Editing a minibinder against a mycobacterial nitroreductase/quinone reductase family protein

The site posed a mixed chemical problem. Its aromatic rings, prolines and aliphatic side chains lay among charged residues and loops with polar backbone groups, so a binder had to cover greasy surface without leaving polar atoms stripped of water and unpaired. The target was a nitroreductase/quinone reductase family protein from Mycobacteriaceae, and the binder was a helical minibinder of 94 residues. All binding outcomes here were computed from predicted structures, and nothing was measured.

Target sequence: MRYSGAGGSLGASQPAVWAIRNVVAPVHRWIYRCSRGRVLARNILLLSTEGCRTGKVHTNPVFFLRDSDQFVICNVRPRNERTNPWVLNLRAHPTATVQIGADRITCDAHELEDAQVDRYWPRLVALWPAYREHYERSGDRTVFVLEPRV

Starting binder: SVEEILEELEEEEEESEEEIDPSYSYDFQTLLRHLLEFLKRVRKKIKEEGPTSPPALEAVAAEVAKEVYEENKLFMSKETADDFVAMFKNLLKQ

Backbone model:
């Protein structure tokens, strides 16, 4: 069954439309039909980062917290796994596009030091308890604050 | 209709077996697995129990979401399970 836009619109530029079709849709066609970008989980955004070697845009769904006008995103590497590509991309090129529903926002990314992470950690764990479970085993958490460009 | 909902759930079940992209973060892959398990169980209960009204369908979804949450609560929040139910309710309003 093809996603038609009934009850909703993708409301996005071509990269975001591609990301929805190729990242979200292969998993669940209902996500398109029932969701306006946030119904799947109320704290997921689409993060677009630039691959440091190719310049190619990569889009990944990630959990987020909102802090004032900024977004806080997190990755906890499970033990015995490689660092997630979007972490490496943001470290190499600290600019990202955030999509929440129809909104697309260009942001500067700022990686937090571990002491700064403590301010957000209880809220991140409440949002997604697996962060604590994985961190206890790997000791490897990475948090960025995404600051919208005006 | 119930029949349309069952058809959509069956279609999703077929597609999901091949669709979780390993390039997603582990957390997002985990979320999708929980969502797919939720939908699979909802479809099964609807077929077995034969609810016919929107409130009865919502009750099945709420029961299944609670089961999935209780089985996975070290790794997912109750808010996530509530979001699964909300998504199902939006489907019923089509």
């Amino acid at each position: 069954m093809r996603y038609s836009g009934a009850g909703g619109s993708l409301g996005a530029s071509q990269p975001a439309v591609w990301a929805i079709r190729n990242v979200v849709a292969p998993v669940h066609r209902w996500i398109y039909r029932c969701s306006r970008g946030r119904v799947l989980a109320r704290n997921i955004l689409l993060l677009s980062t630039e691959g440091c070697r190719t310049g190619k845009v990569h889009t990944n769904p990630v959990f987020f917290l909102r802090d004032s006008d900024q977004f806080v995103i997190c990755n906890v590497r499970p033990r015995n796994e490689r660092t997630n590509p979007w972490v490496l991309n943001l470290r190499a090129h600290p600019t990202a596009t955030v999509q929440i529903g129809a909104d697309r926002i260009t942001c500067d990314a700022h990686e937090l030091e571990d002491a700064q992470v403590d301010r957000y950690w209880p809220r991140l764990v409440a949002l997604w308890p697996a962060y604590r479970e994985h961190y206890e085993r790997s000791g490897d958490r990475t948090v960025f604050v995404l600051e919208p460009r005006v | 209709s119930v029949e349309e909902i069952l058809e959509e759930l069956e279609e999703e079940e077929e597609e999901s077996e091949e669709e979780i992209d390993p390039s997603y973060s582990y957390d997002f892959q985990t979320l999708l697995r929980h969502l797919l398990e939720f939908l699979k169980r909802v479809r099964k209960k609807i077929k077995e129990e034969g609810p016919t009204s929107p409130p009865a369908l919502e009750a099945v979804a709420a029961e299944v979401a609670k089961e999935v949450y209780e089985e996975n609560k070290l790794f997912m929040s109750k808010e996530t399970a509530d979001d699964f139910v909300a998504m199902f309710k939006n489907l019923l309003k089509q």

In the starting model, binder helix 2 supplied much of the interface. Its D27, T30 and L31 gathered around target W128, with D27 hydrogen bonding to it, while binder Y24 and F28 lay against target P61. On binder helix 4, E79 and D83 formed salt bridges with target R42. Each candidate was made from the best design so far, called the parent, and compared with it. Edits always refer to binder positions.

The first candidate carried Y24H, which greatly weakened predicted affinity for the target. In the parent, this tyrosine sat in the loop before helix 2 and rested on target P61. With histidine there, the binder could not be placed reliably, so there were no new contacts to read. Aromatic faces pack well against proline, and the smaller, more polar imidazole may have been a poor substitute.

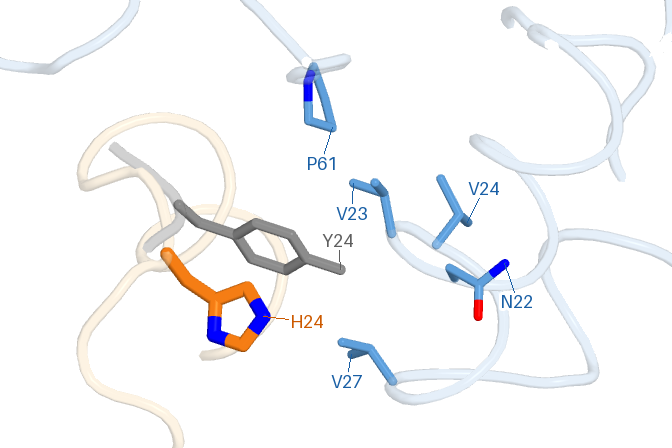
Y24H laid onto the parent's pose, with the old side chain gray, the new one orange, and target N22, V23, V24, V27 and P61 blue. These views use one predicted model apiece and draw its polar contacts as dashes; the text goes by what most predictions agree on, which may be fewer bonds.

In the prediction, the F88L variant seemed to bind about as strongly as the parent. The pose shifted, but neither phenylalanine nor leucine at this helix 4 position kept a consistent contact with the target, which may be why the ring was dispensable. The edit was not kept.

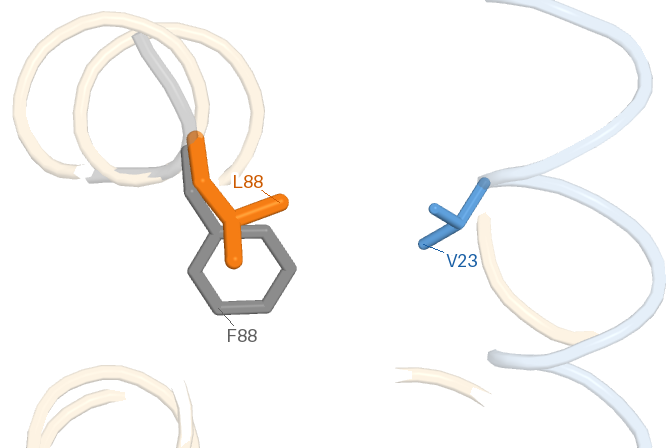
F88L near target V23, with the old binder laid onto the new pose.

Grafting L36F + L39I + N90K onto the parent left its modelled grip essentially unchanged. On helix 2, position 36 traded target V27 for H28, and position 39, previously unengaged, reached target W30. On helix 4, the new lysine lay against target C34 and R38 and hydrogen bonded to the C34 backbone, where asparagine had found no lasting partner. These additions came with a shifted pose and no net benefit, so the parent stayed.

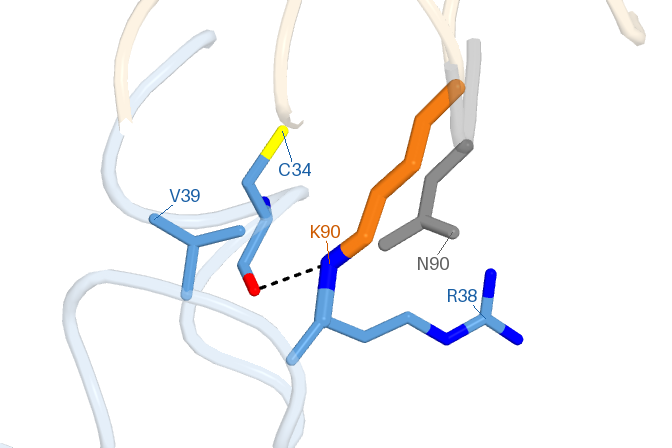
N90K with target C34, R38 and V39.

For the binder carrying E15Y, predicted association was on par with the parent. The helix 1 glutamate had only grazed target P26, and in a shifted pose the tyrosine only grazed target P26 and V27. The ring apparently buried too little surface to matter, and it was not adopted.

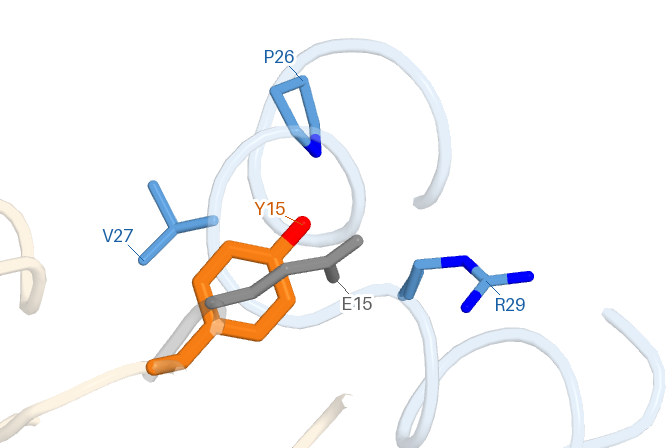
E15Y with target P26, V27 and R29.

E12Y probably made no difference to binding, as modelled. Glutamate at this helix 1 position had brushed target R29, whereas tyrosine settled against target W30 and hydrogen bonded to target R33 as the pose moved. Tyrosine suits such a mixed aromatic and polar patch, so the contacts did not explain the lack of gain. The starting design remained the parent.

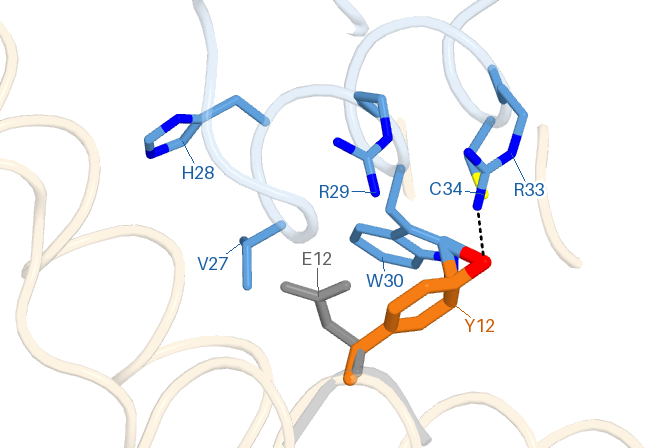
E12Y with target residues including R29, W30 and R33.

The computed effect of M87D on binding was strongly positive. Methionine on helix 4 had made no stable target contact, but aspartate tucked against target R38 and V39 and hydrogen bonded to the backbone of target V39 and L40. Those two residues begin a short helix, where backbone NH groups typically lack partners, so the carboxylate plausibly acted as a cap. The binder also shifted, its E12 gaining salt bridges with target R33 and R38 and its E18 meeting target R29, which may have supplied part of the gain. This candidate became the parent.

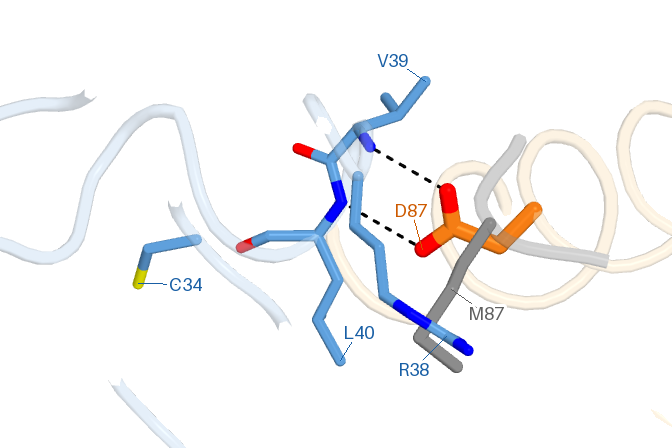
M87D with target C34, R38, V39 and L40.

Next came L31F, which weakened predicted affinity. The helix 2 leucine had touched target F63 and W128, and phenylalanine kept both while adding target W30 and I44. The pose moved, bringing binder L9, F28 and L32 onto target I20, I31 and V27, respectively, but breaking the salt bridges of binder E12 and the contact between binder E18 and target R29. The larger ring may have wedged the binder out of a better arrangement despite the extra hydrophobic packing. Leucine was retained.

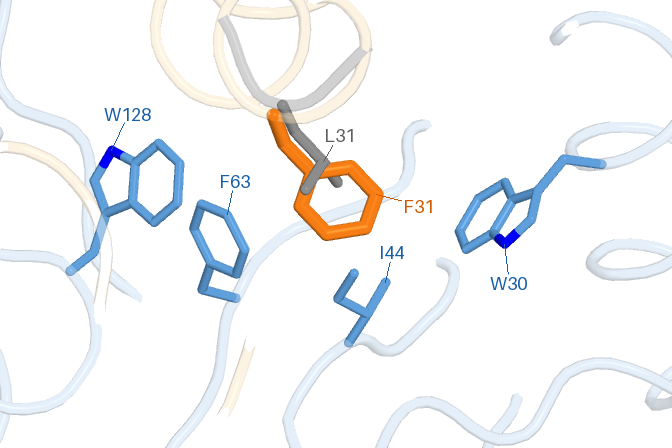
L31F with target W30, I44, F63 and W128, the old binder laid onto the new pose.

The H34Y variant seemed, in the model, to bind more strongly than the parent. Histidine on helix 2 had scarcely reached target W128, whereas tyrosine packed against it. In the adjusted pose, binder F75 also gained a backbone-to-backbone hydrogen bond with target A130. The longer aromatic side chain likely helped enclose the tryptophan alongside binder D27, T30 and L31. H34Y was carried forward with M87D.

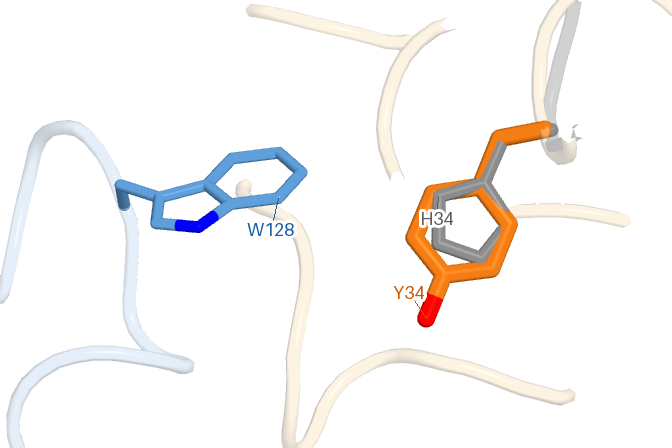
H34Y with target W128, the old binder laid onto the new pose.

Grafting M76W onto this parent greatly loosened its predicted grip. Methionine, in the loop before helix 4, had lightly touched target W128 and P129, and tryptophan pressed more fully on W128. The binder shifted, gaining helix 1 contacts with target I20 and V24 and a hydrogen bond from its D27 to target H134. However, binder L74 left target E133, and target L40 lost both its packing with binder F84 and its backbone hydrogen bond with binder D87. The bulky indole may have levered helix 4 out of place, and the edit was dropped.

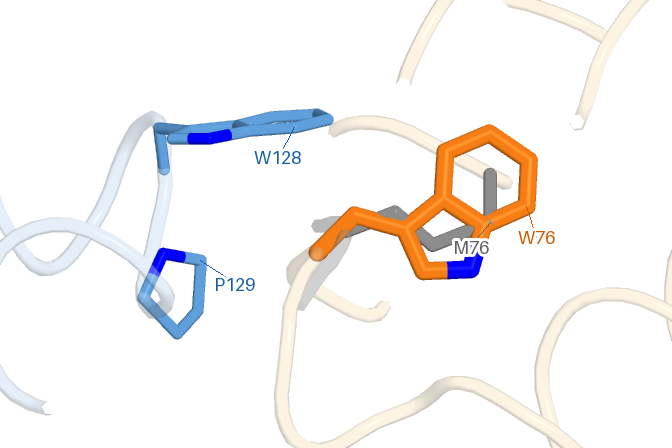
M76W with target W128 and P129.

For the binder carrying Y24K + L74K + S77P, all loop edits, modelled association was strongly disfavored relative to the parent. Position 24 left target P61 for N60 and made a backbone hydrogen bond to target N84. Position 74 went from packing against target E133 to skimming it and its neighbours. Proline at 77 touched target W128 as well as P129 but gave up serine's hydrogen bond to the target L127 backbone. In the shifted pose, binder S25 bonded to the target P61 backbone and binder E79 left target R42. Losing Y24 was a plausible cause, given Y24H, but this candidate could not separate the edits. None was kept.

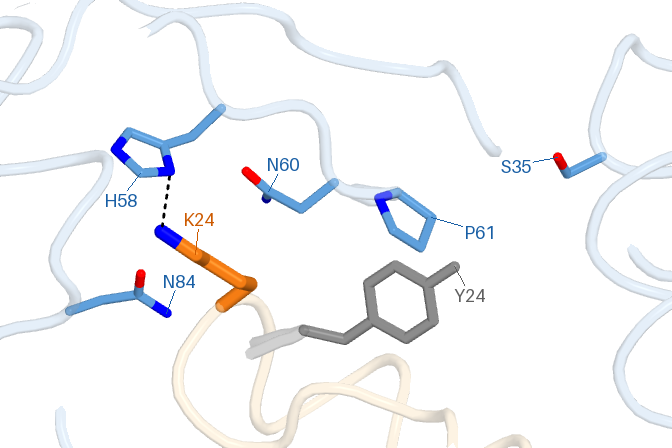
Y24K with target S35, H58, N60, P61 and N84.

L6V + D27E + E48S probably impaired binding, according to the prediction. Positions 6 on helix 1 and 48 on helix 2 had no persistent target contact before or after. Glutamate at 27 still lay among target F63, W128 and Y131, but its hydrogen bond went to the target V76 backbone instead of W128. An extra methylene may have carried the carboxylate past its former partner, although indirect effects of the other edits could not be excluded. The parent stood.

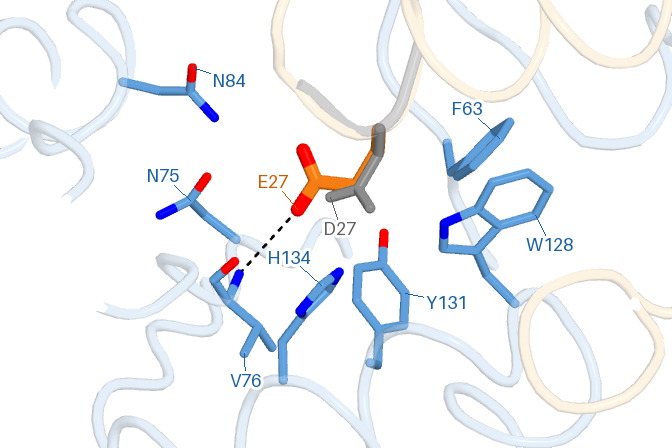
D27E with target residues including F63, V76, W128 and Y131.

The predicted effect of V2F + Y26Q + F28M was neutral. On helix 1, position 2 went from grazing target Y3 to resting on target V17. On helix 2, glutamine at 26 kept target P78 but lost H134, while methionine at 28 kept target I44 and P61 and exchanged C34 and S35 for V62 and F63. Binder L6 and M76 picked up target I20 and W128, respectively, and binder E79 lost target R42. Gains and losses may have cancelled, and the set was left behind.

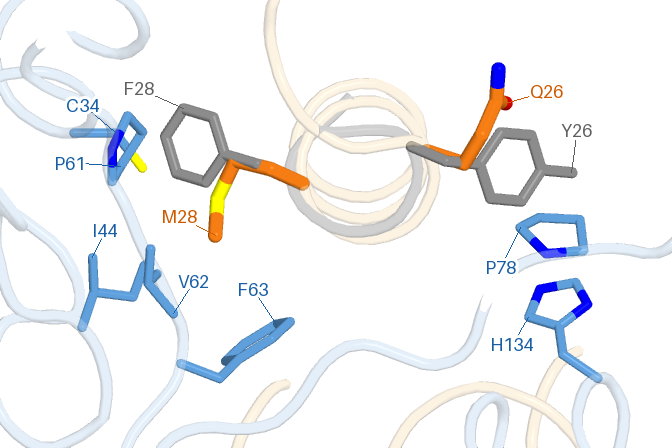
F28M and Y26Q with target residues including I44, P61, F63, P78 and H134.

The next candidate, S16T + F28Y + L74K, improved predicted affinity. Position 16 on helix 1 remained without a regular target partner. In a shifted pose, tyrosine at 28 held target I44 and P61 but no longer touched C34 and S35. Lysine at 74 lay against target E133, as leucine had. A positive charge beside that glutamate could have helped, as could a more polar ring at 28, but neither showed a new salt bridge or hydrogen bond, and no single edit could be credited. All three passed into the new parent.

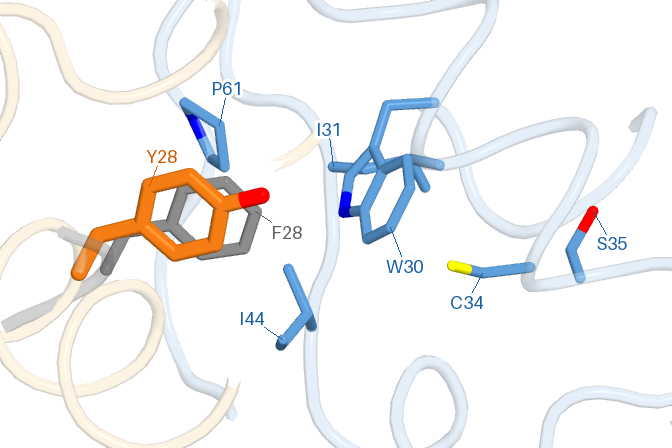
F28Y with target W30, I31, C34, S35, I44 and P61.

The variant with Y24K alone seemed to bind far less strongly than the parent in the prediction. Packing against target P61 disappeared, the lysine only skimmed target N60 and N84, and the binder adopted a different pose. Together with Y24H, this suggested that the position needed tyrosine's broad ring, which neither a flexible cation nor a small polar ring replaced. Tyrosine stayed.

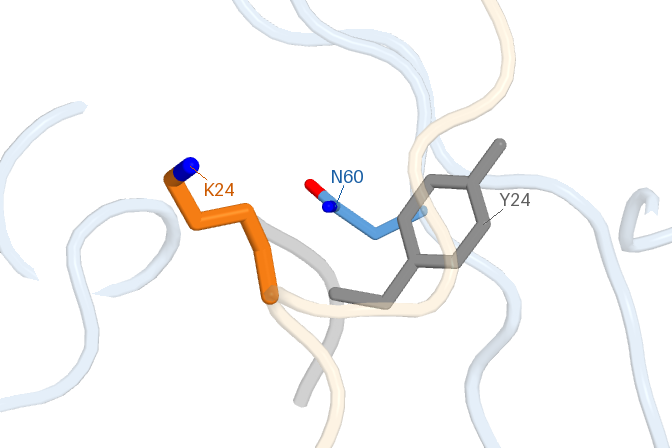
Y24K with target N60, the old binder laid onto the new pose.

Grafting Y24K + T30E + A56G onto the parent sharply loosened its computed grip. Position 24 again lost target P61, making a backbone hydrogen bond to target N84 instead. Threonine at 30 had rested on target W128, whereas glutamate made only glancing contact with target W128, A130 and H134. Position 56 on helix 3 engaged the target in neither form, and binder Y26 lost target H134 as the pose moved. Y24K alone had caused a large drop, so the other edits could only be said not to rescue it. The set was discarded.

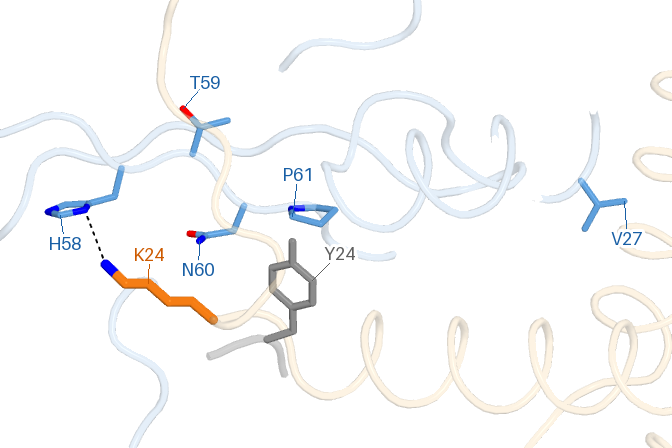
Y24K with target V27, H58, T59, N60 and P61.

For the binder carrying E12M + L31S + S77D, predicted association was heavily disfavored, and no dependable pose emerged. In the parent, E12 had formed a salt bridge with target R38, L31 had covered target F63 and W128, and S77 had touched target P129. Removing a charge partner, putting a small polar group against aromatic rings, or placing a carboxylate beside proline could each have been costly, but their shares were unknown. The parent was retained.

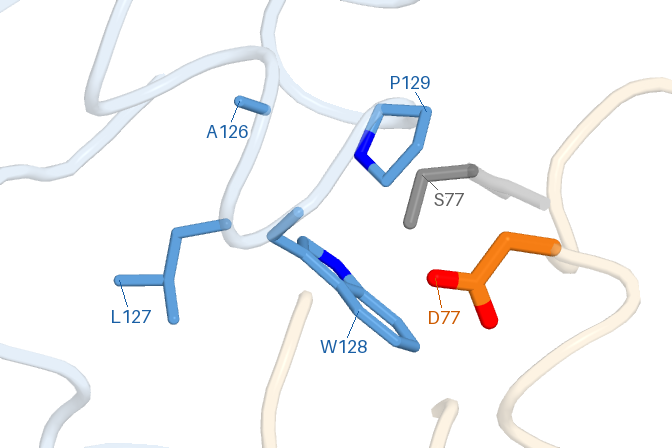
S77D with target A126, L127, W128 and P129.

S77P by itself probably made no difference to modelled binding. Serine had touched target P129, and proline kept that contact while adding target W128. The loop evidently tolerated the rigid ring, which made it a less likely culprit in Y24K + L74K + S77P, although that candidate had a different parent. The edit was not taken forward.

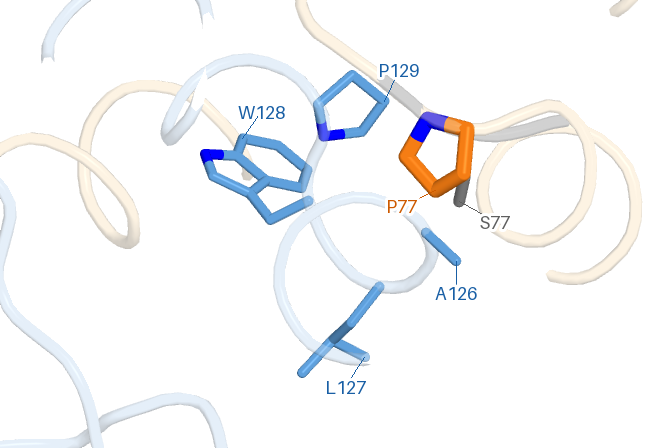
S77P with target A126, L127, W128 and P129.

The best design overall carried S16T + F28Y + H34Y + L74K + M87D. It was predicted to bind far better than the start, and its interface was modelled with confidence.

Final binder: SVEEILEELEEEEEETEEEIDPSYSYDYQTLLRYLLEFLKRVRKKIKEEGPTSPPALEAVAAEVAKEVYEENKKFMSKETADDFVADFKNLLKQ

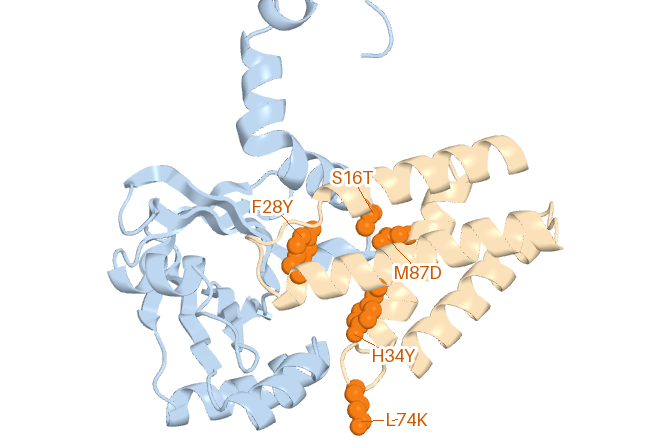
The whole final complex, with the target pale blue, the binder pale orange and the side chains that differ from the start as orange spheres.

The predictions favored a binder that surrounded target W128 with well-fitted helix 2 side chains: a short hydrogen-bonding carboxylate at 27, threonine at 30, leucine at 31 and tyrosine at 34. They also favored tyrosine at binder position 24 against target P61, and aspartate at binder position 87 against the backbone of target V39 and L40, the edit with the clearest large gain. Supporting contacts, whose separate worth was less certain, placed binder Y26 on target P78 and H134, binder Y28 on target I44 and P61, binder K74 and F75 on target E133, and binder F84 on target L40. Acidic binder E12 and D83 paired with target R38 and R42.

The predictions disfavored histidine or lysine at binder position 24 and bulkier aromatic residues at 31 or 76. Glutamate at 27 and serine at 31 were suspect too, though each was seen only alongside other edits. Added contacts often brought no predicted benefit, so the models favored judging each new side chain by what it preserved across the interface as well as by what it touched.